An arginine on a helix of the target, a bacterial rhodanese domain-containing protein, lay at the center of the binding site, where both chains of the starting antibody Fv met it. All structures and outcomes described here were computed predictions, and none was measured experimentally.

Target sequence: MYEITPAEAKARLEAGEAKLIDVRERVEWETARIEGSELVPMGDLRQELQRLEALAEESLLVIVCHHGVRSLRVVNWLRSQGVDNCVSMAGGIERWSTQVDAAVPRY

Starting design: VH: EVQLQESGPGLVKPGGSLSLSCAASGFTSDYIDFSWVRQTPERGLEWVAYIFDYFDQTYAPSTVKGRFTVSRDNAKNTLYLQMNSLTSEDTAVYYCAAFDYGREIGFRYWGQGTLVTVSS VL: DIQMTQSPASLSASVGDRVTITCRASENIDIVLAWYQQKPGKSPKLLVYNADKLHEGVPSRFSGSGSGTDFSLTISSLQPEDFATYYCQHNLDISATFGSGTKLEIK

Co-folded model of the target and the binder:
């Protein structure tokens, strides 16, 4: 399973079972972001790989971007590197804003 | 100015091999992926290779998996499609195309296409 | 792979008509859907991305809509230069499949 719905992601995050990793650029993150998310821009992922691997041993990594395109590609890469405990949030922060938390701005 | 240009047309016998190239220039974004897409009147547009360029990962659909290999020479800005064990079903116009996945804009850049004919 | 079902396969219409072409995805692709125009002997040209965003230089008579699995492309007032074949395509994951195309013929 490579994707998770925003509703299921919310449930896992609230249960303390998951970590939310935002792979957008900083300017996107400054415009809108999910509270509690950690920004790891796509260009930093190689240097962060060992740390993300360690986090994935303890929690499900939920990877998010704007609409799910970048995040799904990141999940494919992470799994190719042996980090299997990761999923892409379907519909990205856009769907999170419309279906989970309207306080997160759309842009 | 972004440009994609495929190698010239090819004629090959069944069971043979052919390598296509695509010259890619003018890209200013690091978040561009490339694909080889073929077209016949009967089947329309069909992707046959994909490069997730940032992480240097390549993919092919099951219909051509094991026979088609895609690669990129970043120093020369050239994509390659190696096609082996060709059959008449591989006769098509082959395009190279580029996807700006950073902006989530679809395949906005296409080459002119090159005809590959597999015939005895 | 996500399959794209496009209809109709062909359509005849007069200059000035409003036409609508539909596309259905076999799985939820959110809004990550593009439309292309292709004229005989030419390569495809991007018209719409993310379901409803017009690519630069595309006339405003073109519009896209939809989300999830059901999408449409509308031309509000058909022009002679709109005689072409139209394809939908998802861009969600690596397997970027195309619809079978709709050939638009002018009466």
């Amino acid at each position: 399973m490579y994707e998770i719905t925003p509703a299921e992601a919310k449930a896992r995050l609230e249960a303390g079972e998951a970590k939310l990793i935002d792979v957008r650029e900083r300017v996107e993150w400054e415009t809108a972001r999910i509270e509690g998310s950690e920004l790891v821009p796509m260009g930093d992922l190689r240097q962060e790989l060992q740390r993300l691997e360690a986090l994935a041993e303890e929690s499900l990594l939920v990877i998010v971007c704007h609409h799910g395109v970048r995040s799904l590609r990141v999940v494919n890469w992470l799994r190719s590197q042996g980090v299997d405990n990761c999923v892409s949030m379907a519909g990205g922060i856009e769907r999170w804003s419309t279906q989970v938390d309207a306080a997160v701005p759309r842009y | 100015e972004v440009q994609l240009q495929e190698s010239g047309p090819g004629l090959v016998k069944p069971g043979g091999s052919l390598s296509l190239s695509c010259a890619a220039s003018g890209f200013t974004s690091d978040y561009i992926d490339f694909s080889w897409v073929r077209q016949t009147p009967e089947r329309g547009l069909e992707w046959v290779a994909y490069i997730f360029d940032y992480f240097d990962q390549t993919y092919a659909p099951s219909t051509v998996k094991g026979r088609f290999t895609v690669s990129r020479d970043n120093a020369k800005n050239t994509l390659y499609l190696q096609m082996n064990s060709l059959t008449s079903e591989d006769t098509a116009v082959y395009y190279c195309a580029a996807f700006d996945y950073g902006r989530e804009i679809g395949f906005r850049y296409w080459g002119q296409g090159t005809l590959v004919t597999v015939s005895s | 792979d996500i399959q794209m079902t496009q209809s109709p396969a062909s359509l005849s219409a007069s200059v000035g008509d409003r036409v609508t072409i539909t596309c259905r995805a076999s799985e939820n692709i959110d809004i990550v859907l593009a439309w292309y125009q292709q004229k005989p002997g030419k390569s495809p040209k991007l018209l719409v991305y993310n379901a409803d965003k017009l690519h630069e230089g595309v006339p405003s008579r073109f519009s896209g809509s939809g989300s999830g699995t059901d999408f449409s492309l509308t031309i509000s007032s058909l022009q002679p230069e709109d005689f072409a074949t139209y394809y939908c395509q998802h861009n969600l994951d690596i397997s970027a499949t195309f619809g079978s195309g709709t050939k638009l013929e002018i009466k």

Antibody residues carry the prefix H: (heavy) or L: (light) and are numbered sequentially along each chain. Target residues, such as the central arginine R73 or the histidine H67, have no prefix. Each mutant was made from the best design so far, the incumbent, and compared with it.

## Mutant 1

With Y to N at position H:31 and I to E at position L:94, the binder was a weaker predicted hit than the incumbent. H:Y31 had hydrogen-bonded to E25 and rested against M42, whereas the shorter asparagine only grazed E25. Position L:94 was marginal with either side chain, so the lost reach of the tyrosine was the likelier cause.

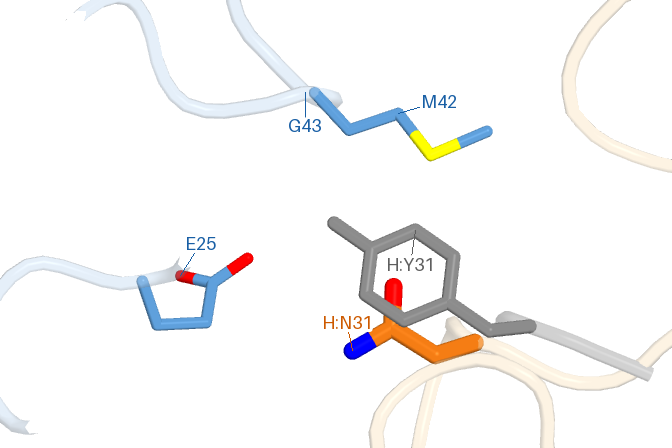
Y to N at position H:31, with the old side chain in gray, the new one in orange and target residues E25, M42 and G43 in blue. Each close-up shows one of several predicted models, with close polar atoms joined by dashes; a bond that most other predictions lack is treated as absent in the text.

## Mutant 2

The verdict on Y to N at position H:31 with N to Y at position L:28 was reduced predicted binding. L:Y28 lay against R95, which the asparagine had scarcely reached. That gain apparently could not offset the loss of the H:Y31 contacts with E25 and M42, and H:Y101 also left R73.

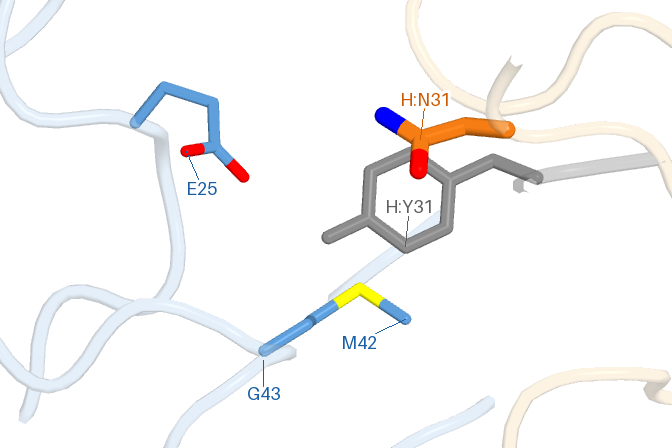
Y to N at position H:31, beside E25, M42 and G43.

## Mutant 3

For modelled binding, the combination of Y to F at position H:31, Y to W at position H:50 and D to Y at position L:30 was strongly detrimental. No reliable pose emerged, so new contacts could not be assigned. The substitutions removed the hydroxyls available to E25 and R73 and put a bulky ring where L:D30 had met G91, any of which might have mattered.

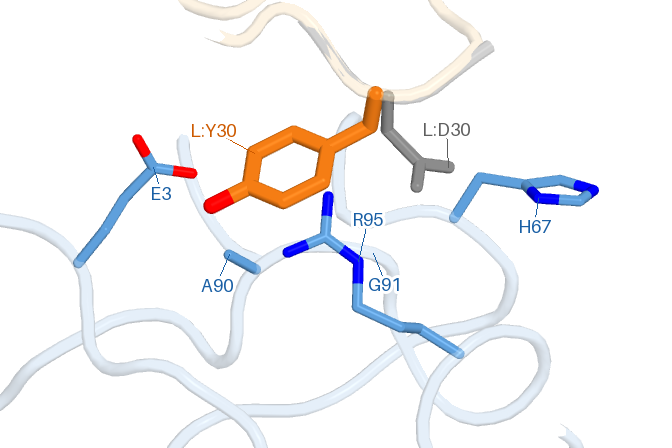
D to Y at position L:30, laid onto the incumbent's pose near E3, G91 and R95.

## Mutant 4

The binder with L to K at position L:92 was a stronger predicted hit and became the incumbent. In CDR-L3, the leucine had leaned on L72 while its backbone hydrogen-bonded to R73. The lysine instead formed a salt bridge with E3. As the only substitution, it suggested that a long, positive side chain reaching this acidic residue was worth more than the leucine's contacts.

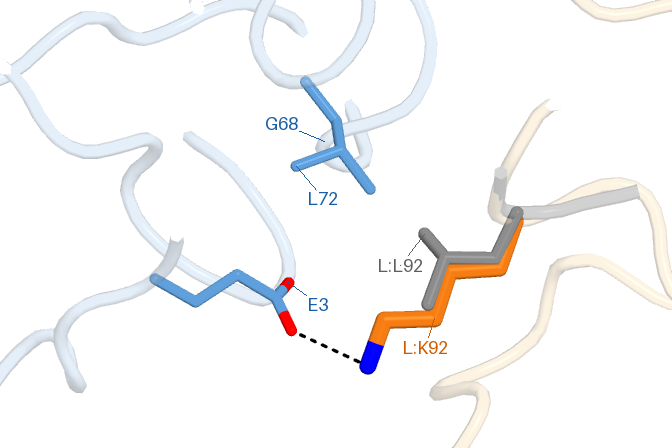
L to K at position L:92, with E3, G68 and L72.

## Mutant 5

The verdict on F to N at position H:55, G to I at position H:102 and I to V at position L:94 was greatly reduced predicted binding. H:F55 had covered L45, R46 and W77, but asparagine retained only W77, and H:Y31 and H:F52 both left M42. H:I102 added packing against R70, while L:94 stayed peripheral. A small polar residue probably served this largely hydrophobic patch poorly.

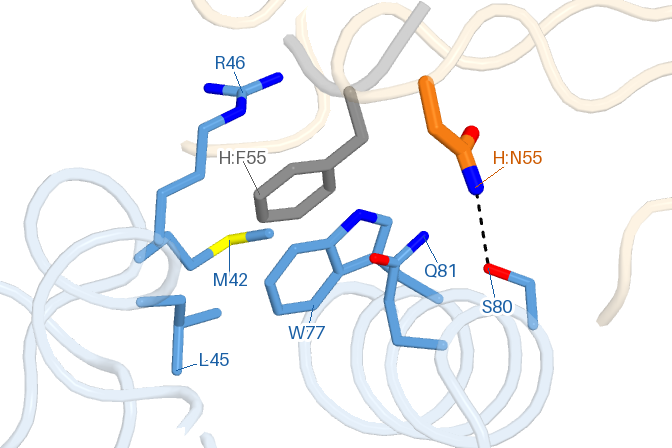
F to N at position H:55, with M42, L45, R46 and W77.

## Mutant 6

For predicted binding, F to R at position H:55 with D to L at position L:30 was strongly detrimental. The complex could not be modelled with confidence. In the incumbent, H:F55 had lain against L45, R46 and W77, and L:D30 had bonded to the G91 backbone and paired with R95. Placing a positive charge near R46 and removing the partner of R95 were both plausible liabilities.

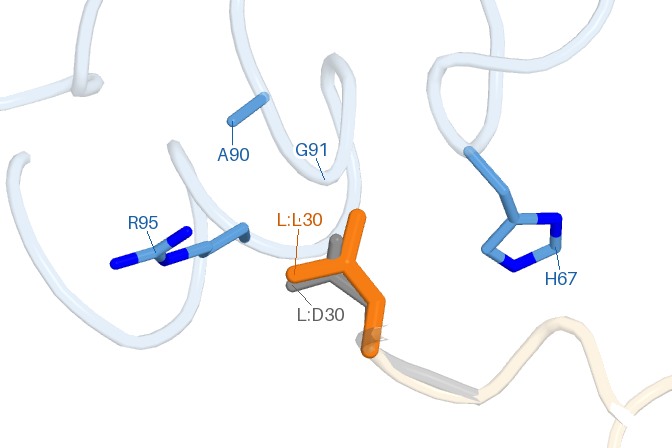
D to L at position L:30, laid onto the incumbent's pose near A90, G91 and R95.

## Mutant 7

With F to L at position H:55 alone, the binder was a weaker predicted hit than the incumbent. Leucine kept W77 but no longer packed against L45 or R46, and the backbone hydrogen bond to R46 passed from H:Y54 to H:L55. Hydrophobicity alone seemed insufficient, since the broader phenyl ring had spanned more of the patch.

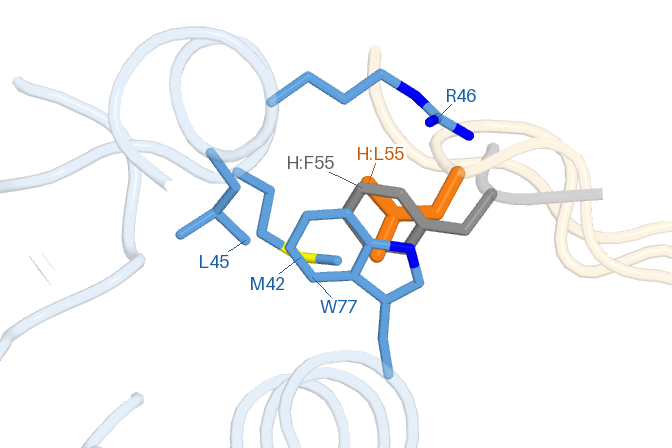
F to L at position H:55, with M42, L45, R46 and W77.

## Mutant 8

The verdict on D to S at position L:30 with D to R at position L:93 was greatly reduced computed binding. Serine gave up the salt bridge with R95 and the hydrogen bond to the G91 backbone. Position L:93 only brushed L72 and R73, before and after. This pointed to the loss of L:D30, although a new positive charge near R73 might have contributed.

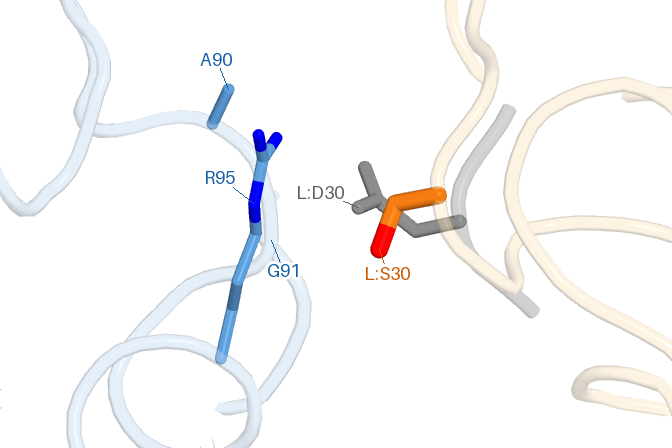
D to S at position L:30, beside A90, G91 and R95.

## Mutant 9

For modelled binding, Y to W at position H:31 with D to R at position L:30 was strongly detrimental. Tryptophan kept M42 but lost the tyrosine's hydrogen bonds to E25 and the G43 backbone. L:R30 lay along A90, G91 and R95, yet it replaced a salt bridge with like charges at close range, a repulsion that packing probably could not repay.

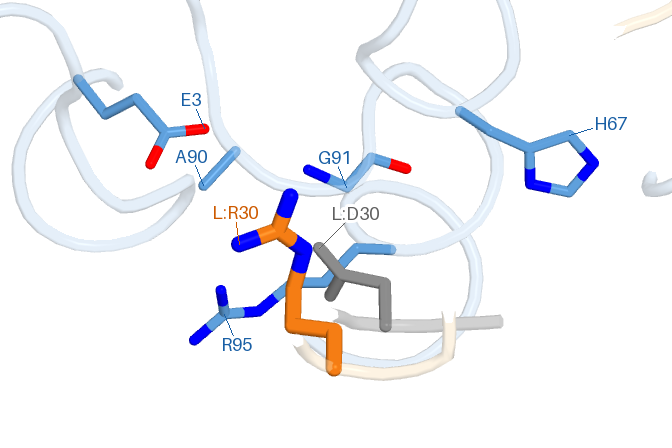
D to R at position L:30, beside A90, G91 and R95.

## Mutant 10

The binder with G to D at position H:102 and N to Y at position L:91 was a stronger predicted hit, and both substitutions were carried forward. Where asparagine had hardly reached the target, L:Y91 settled against V69 and hydrogen-bonded to R73 through its backbone, as did the neighboring L:K92. H:D102 kept the glycine's backbone bond to R70. The new contacts favored the tyrosine as the explanation, but an acid near R70 might also have helped.

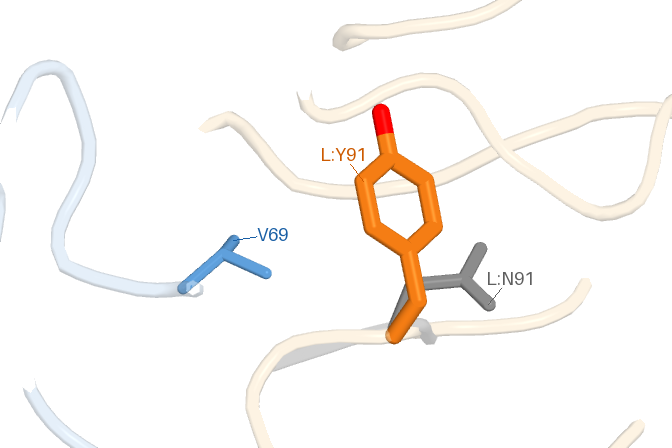
N to Y at position L:91, beside V69.

## Mutant 11

The verdict on Y to F at position H:50, F to W at position H:99 and I to V at position L:94 was reduced predicted binding. Lacking a hydroxyl, H:F50 touched R73 without hydrogen-bonding to it. H:W99 exchanged V69 for R73, and L:V94 made no lasting contact. Extra aromatic surface around R73 seemed a poor replacement for a polar partner, though the effects were not separated.

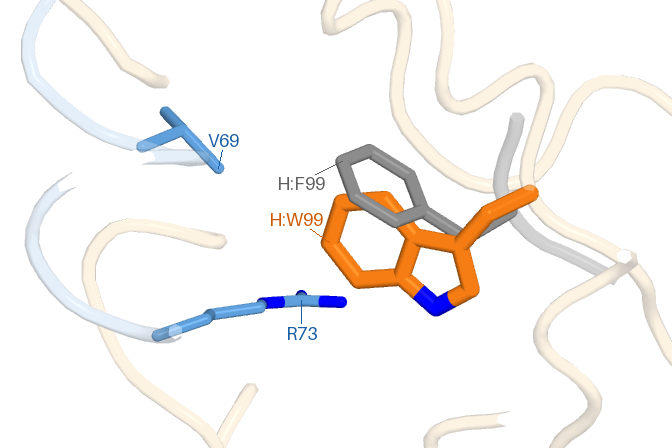
F to W at position H:99, with V69 and R73.

## Mutant 12

For predicted binding, the combination of Y to L at position H:101, N to R at position L:50 and D to Y at position L:93 was beneficial, and this mutant became the incumbent. H:L101 kept M42 and R70 while adding V69 and R73. The light-chain positions, both marginal before, became engaged: L:R50 lay against H67 and hydrogen-bonded to it, and L:Y93 covered L72 and bonded to E3. Together these gains apparently outweighed the losses, which included the salt bridge between H:D33 and R73.

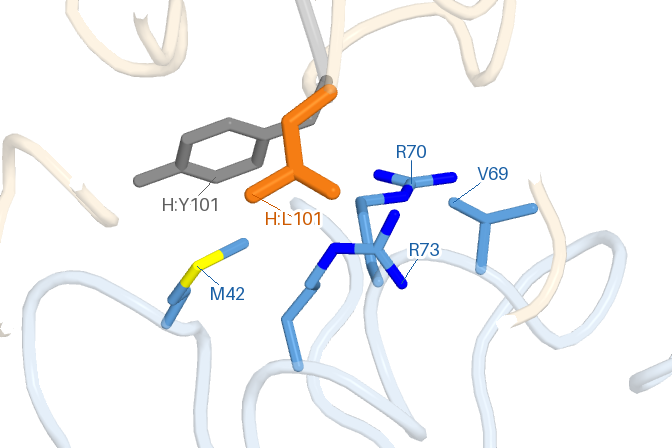
Y to L at position H:101, with M42, V69, R70 and R73.

## Mutant 13

With Y to R at position H:54 and F to H at position H:55, the binder was a weaker predicted hit than the incumbent. H:R54 still touched G43 but lost the tyrosine's hydrogen bonds to the G43 backbone and R46. H:H55 kept W77 and bonded to R46 and the M42 backbone, but gave up packing against M42, L45 and R46. Polar contacts seemed unable to replace that nonpolar coverage.

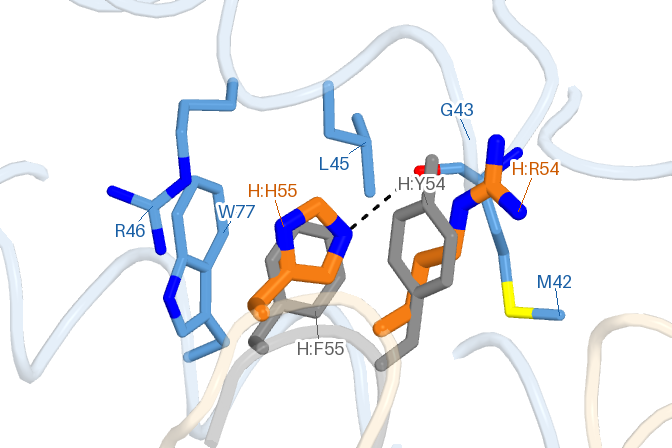
Y to R at position H:54 and F to H at position H:55, with M42, G43, L45, R46 and W77.

## Mutant 14

The verdict on F to D at position H:99 with E to D at position H:104 was greatly reduced computed binding. H:E104 had hydrogen-bonded to the backbone from H67 through R70 and formed a salt bridge with R70. This stretch led into a helix, where exposed amides commonly welcome an anion. Aspartate, one methylene shorter, lost those bonds despite its identical charge. H:D99 also lost V69 and R73, so either substitution could have been costly.

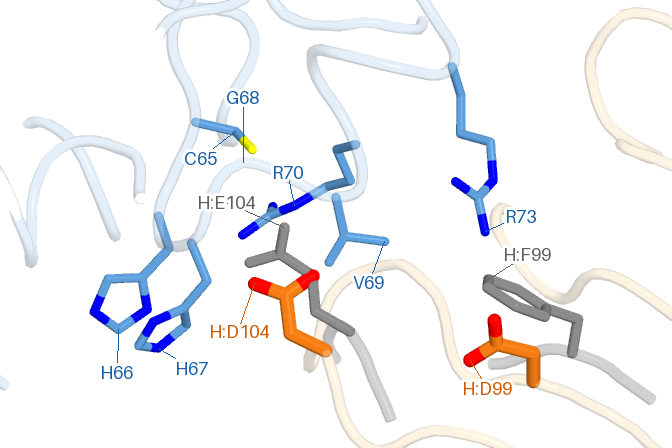
F to D at position H:99 and E to D at position H:104, with H67, G68, V69, R70 and R73.

## Mutant 15

For modelled binding, L to F at position H:101 was detrimental. The ring retained M42, R70 and R73 but missed V69, and H:E104 lost its bond to the G68 backbone. Branched leucine probably fitted beside the glutamate better than a larger, flat ring did.

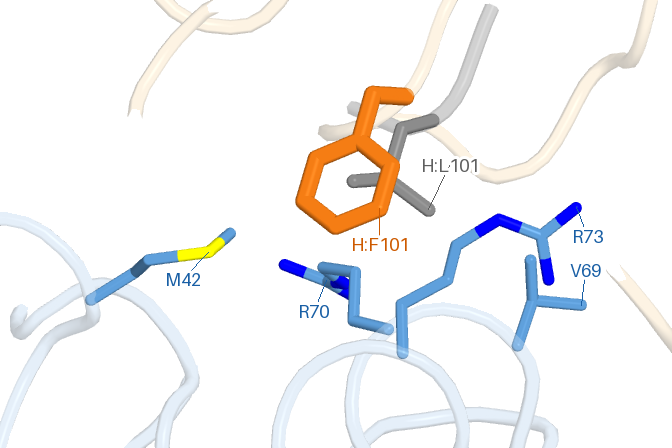
L to F at position H:101, with M42, V69, R70 and R73.

## Mutant 16

The binder with Y to L at position H:31 and L to Y at position H:101 was a weaker predicted hit than the incumbent. H:L31 touched E25 but lost M42 and the bond to the G43 backbone. The restored H:Y101 missed V69, and H:E104 lost its bonds to the backbone of G68, V69 and R70. This again suggested that a ring at H:101 disturbed the glutamate.

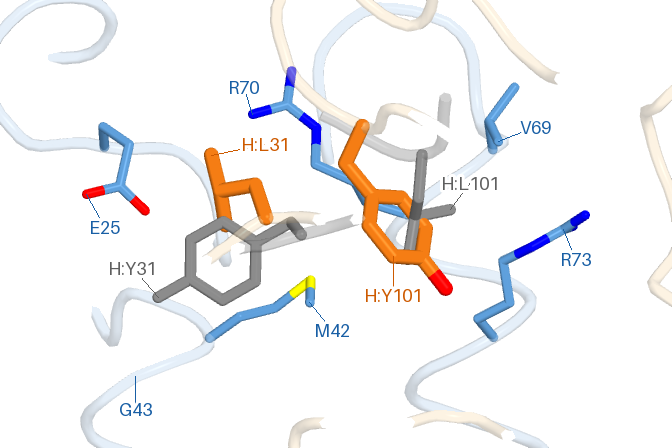
Y to L at position H:31 and L to Y at position H:101, with E25, M42, G43, V69, R70 and R73.

## Mutant 17

The verdict on Y to L at position H:31 with I to T at position H:105 was reduced predicted binding. Leucine kept M42 this time but again lacked the bond to G43. Neither residue at H:105 held a target contact, so its role went unexplained. An indirect effect on CDR-H3 was possible, as H:L101 left V69 and H:E104 lost its bond to G68.

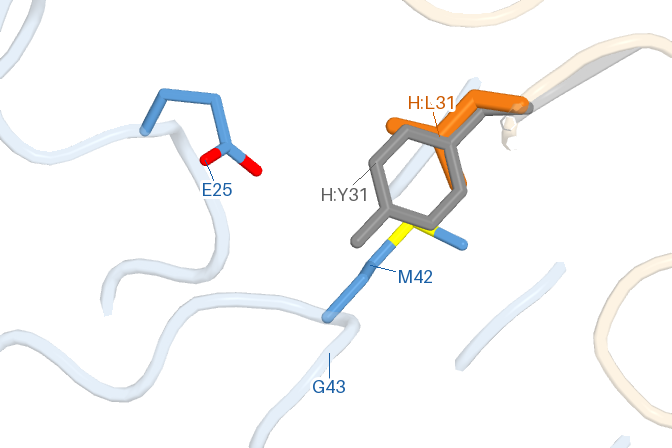
Y to L at position H:31, beside E25, M42 and G43.

## Mutant 18

For predicted binding, the combination of F to W at position H:52, K to R at position L:92 and Y to E at position L:93 was strongly detrimental. H:W52 lost M42, and the nearby H:Q57 left W77 and S80. L:R92 preserved the salt bridge with E3 but not the backbone bond to R73. L:E93 lost the tyrosine's hold on E3 and L72, perhaps because E3 repelled it. No single cause could be isolated.

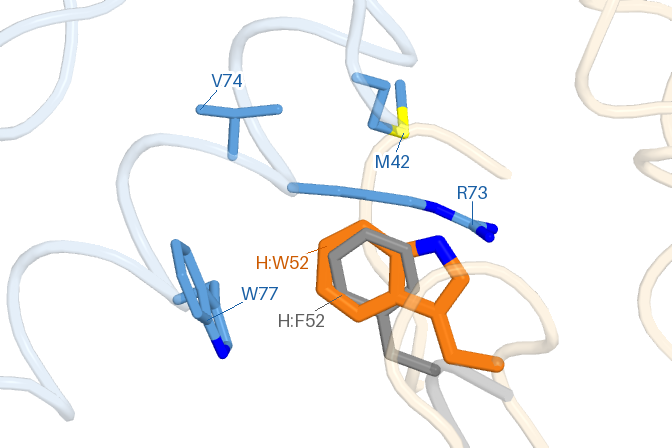
F to W at position H:52, with M42, R73, V74 and W77.

## Final design and preferences of the site

Mutant 12 was the best design overall, with a confidently modelled interface and far better predicted binding than the start. It differed from the starting design by H:L101, H:D102, L:R50, L:Y91, L:K92 and L:Y93.

Final design: VH: EVQLQESGPGLVKPGGSLSLSCAASGFTSDYIDFSWVRQTPERGLEWVAYIFDYFDQTYAPSTVKGRFTVSRDNAKNTLYLQMNSLTSEDTAVYYCAAFDLDREIGFRYWGQGTLVTVSS VL: DIQMTQSPASLSASVGDRVTITCRASENIDIVLAWYQQKPGKSPKLLVYRADKLHEGVPSRFSGSGSGTDFSLTISSLQPEDFATYYCQHYKYISATFGSGTKLEIK

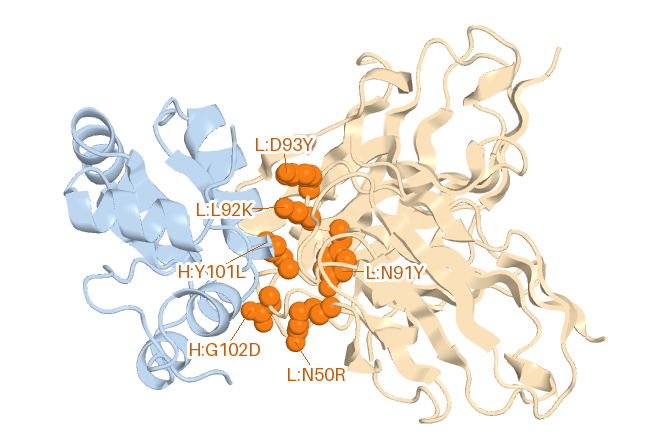
The final complex, with the target in pale blue, the binder in pale orange and the side chains that differ from the start as orange spheres.

At the center of the site, the predictions favored a hydrogen-bonding tyrosine at H:50 for R73, with H:F52, H:F99 and L:Y91 providing aromatic cover around R73 and V69. They preferred leucine to a ring at H:101, alongside a glutamate at H:104 long enough to reach the backbone from H67 to R70. On the heavy-chain flank, they favored phenylalanine at H:55 across M42, L45, R46 and W77, and tyrosines at H:31 and H:54 bonded to G43. On the light-chain flank, they favored complementary polar groups: lysine at L:92 and tyrosine at L:93 for E3, arginine at L:50 for H67, and aspartate at L:30 for R95.

The predictions disfavored smaller or polar residues at H:55, replacement of H:Y31, loss of the acid at L:30 and shortening of H:E104. Only the preferences at H:55, H:101 and L:92 rested on single substitutions, and the others were inferred from combined substitutions and their modelled contacts.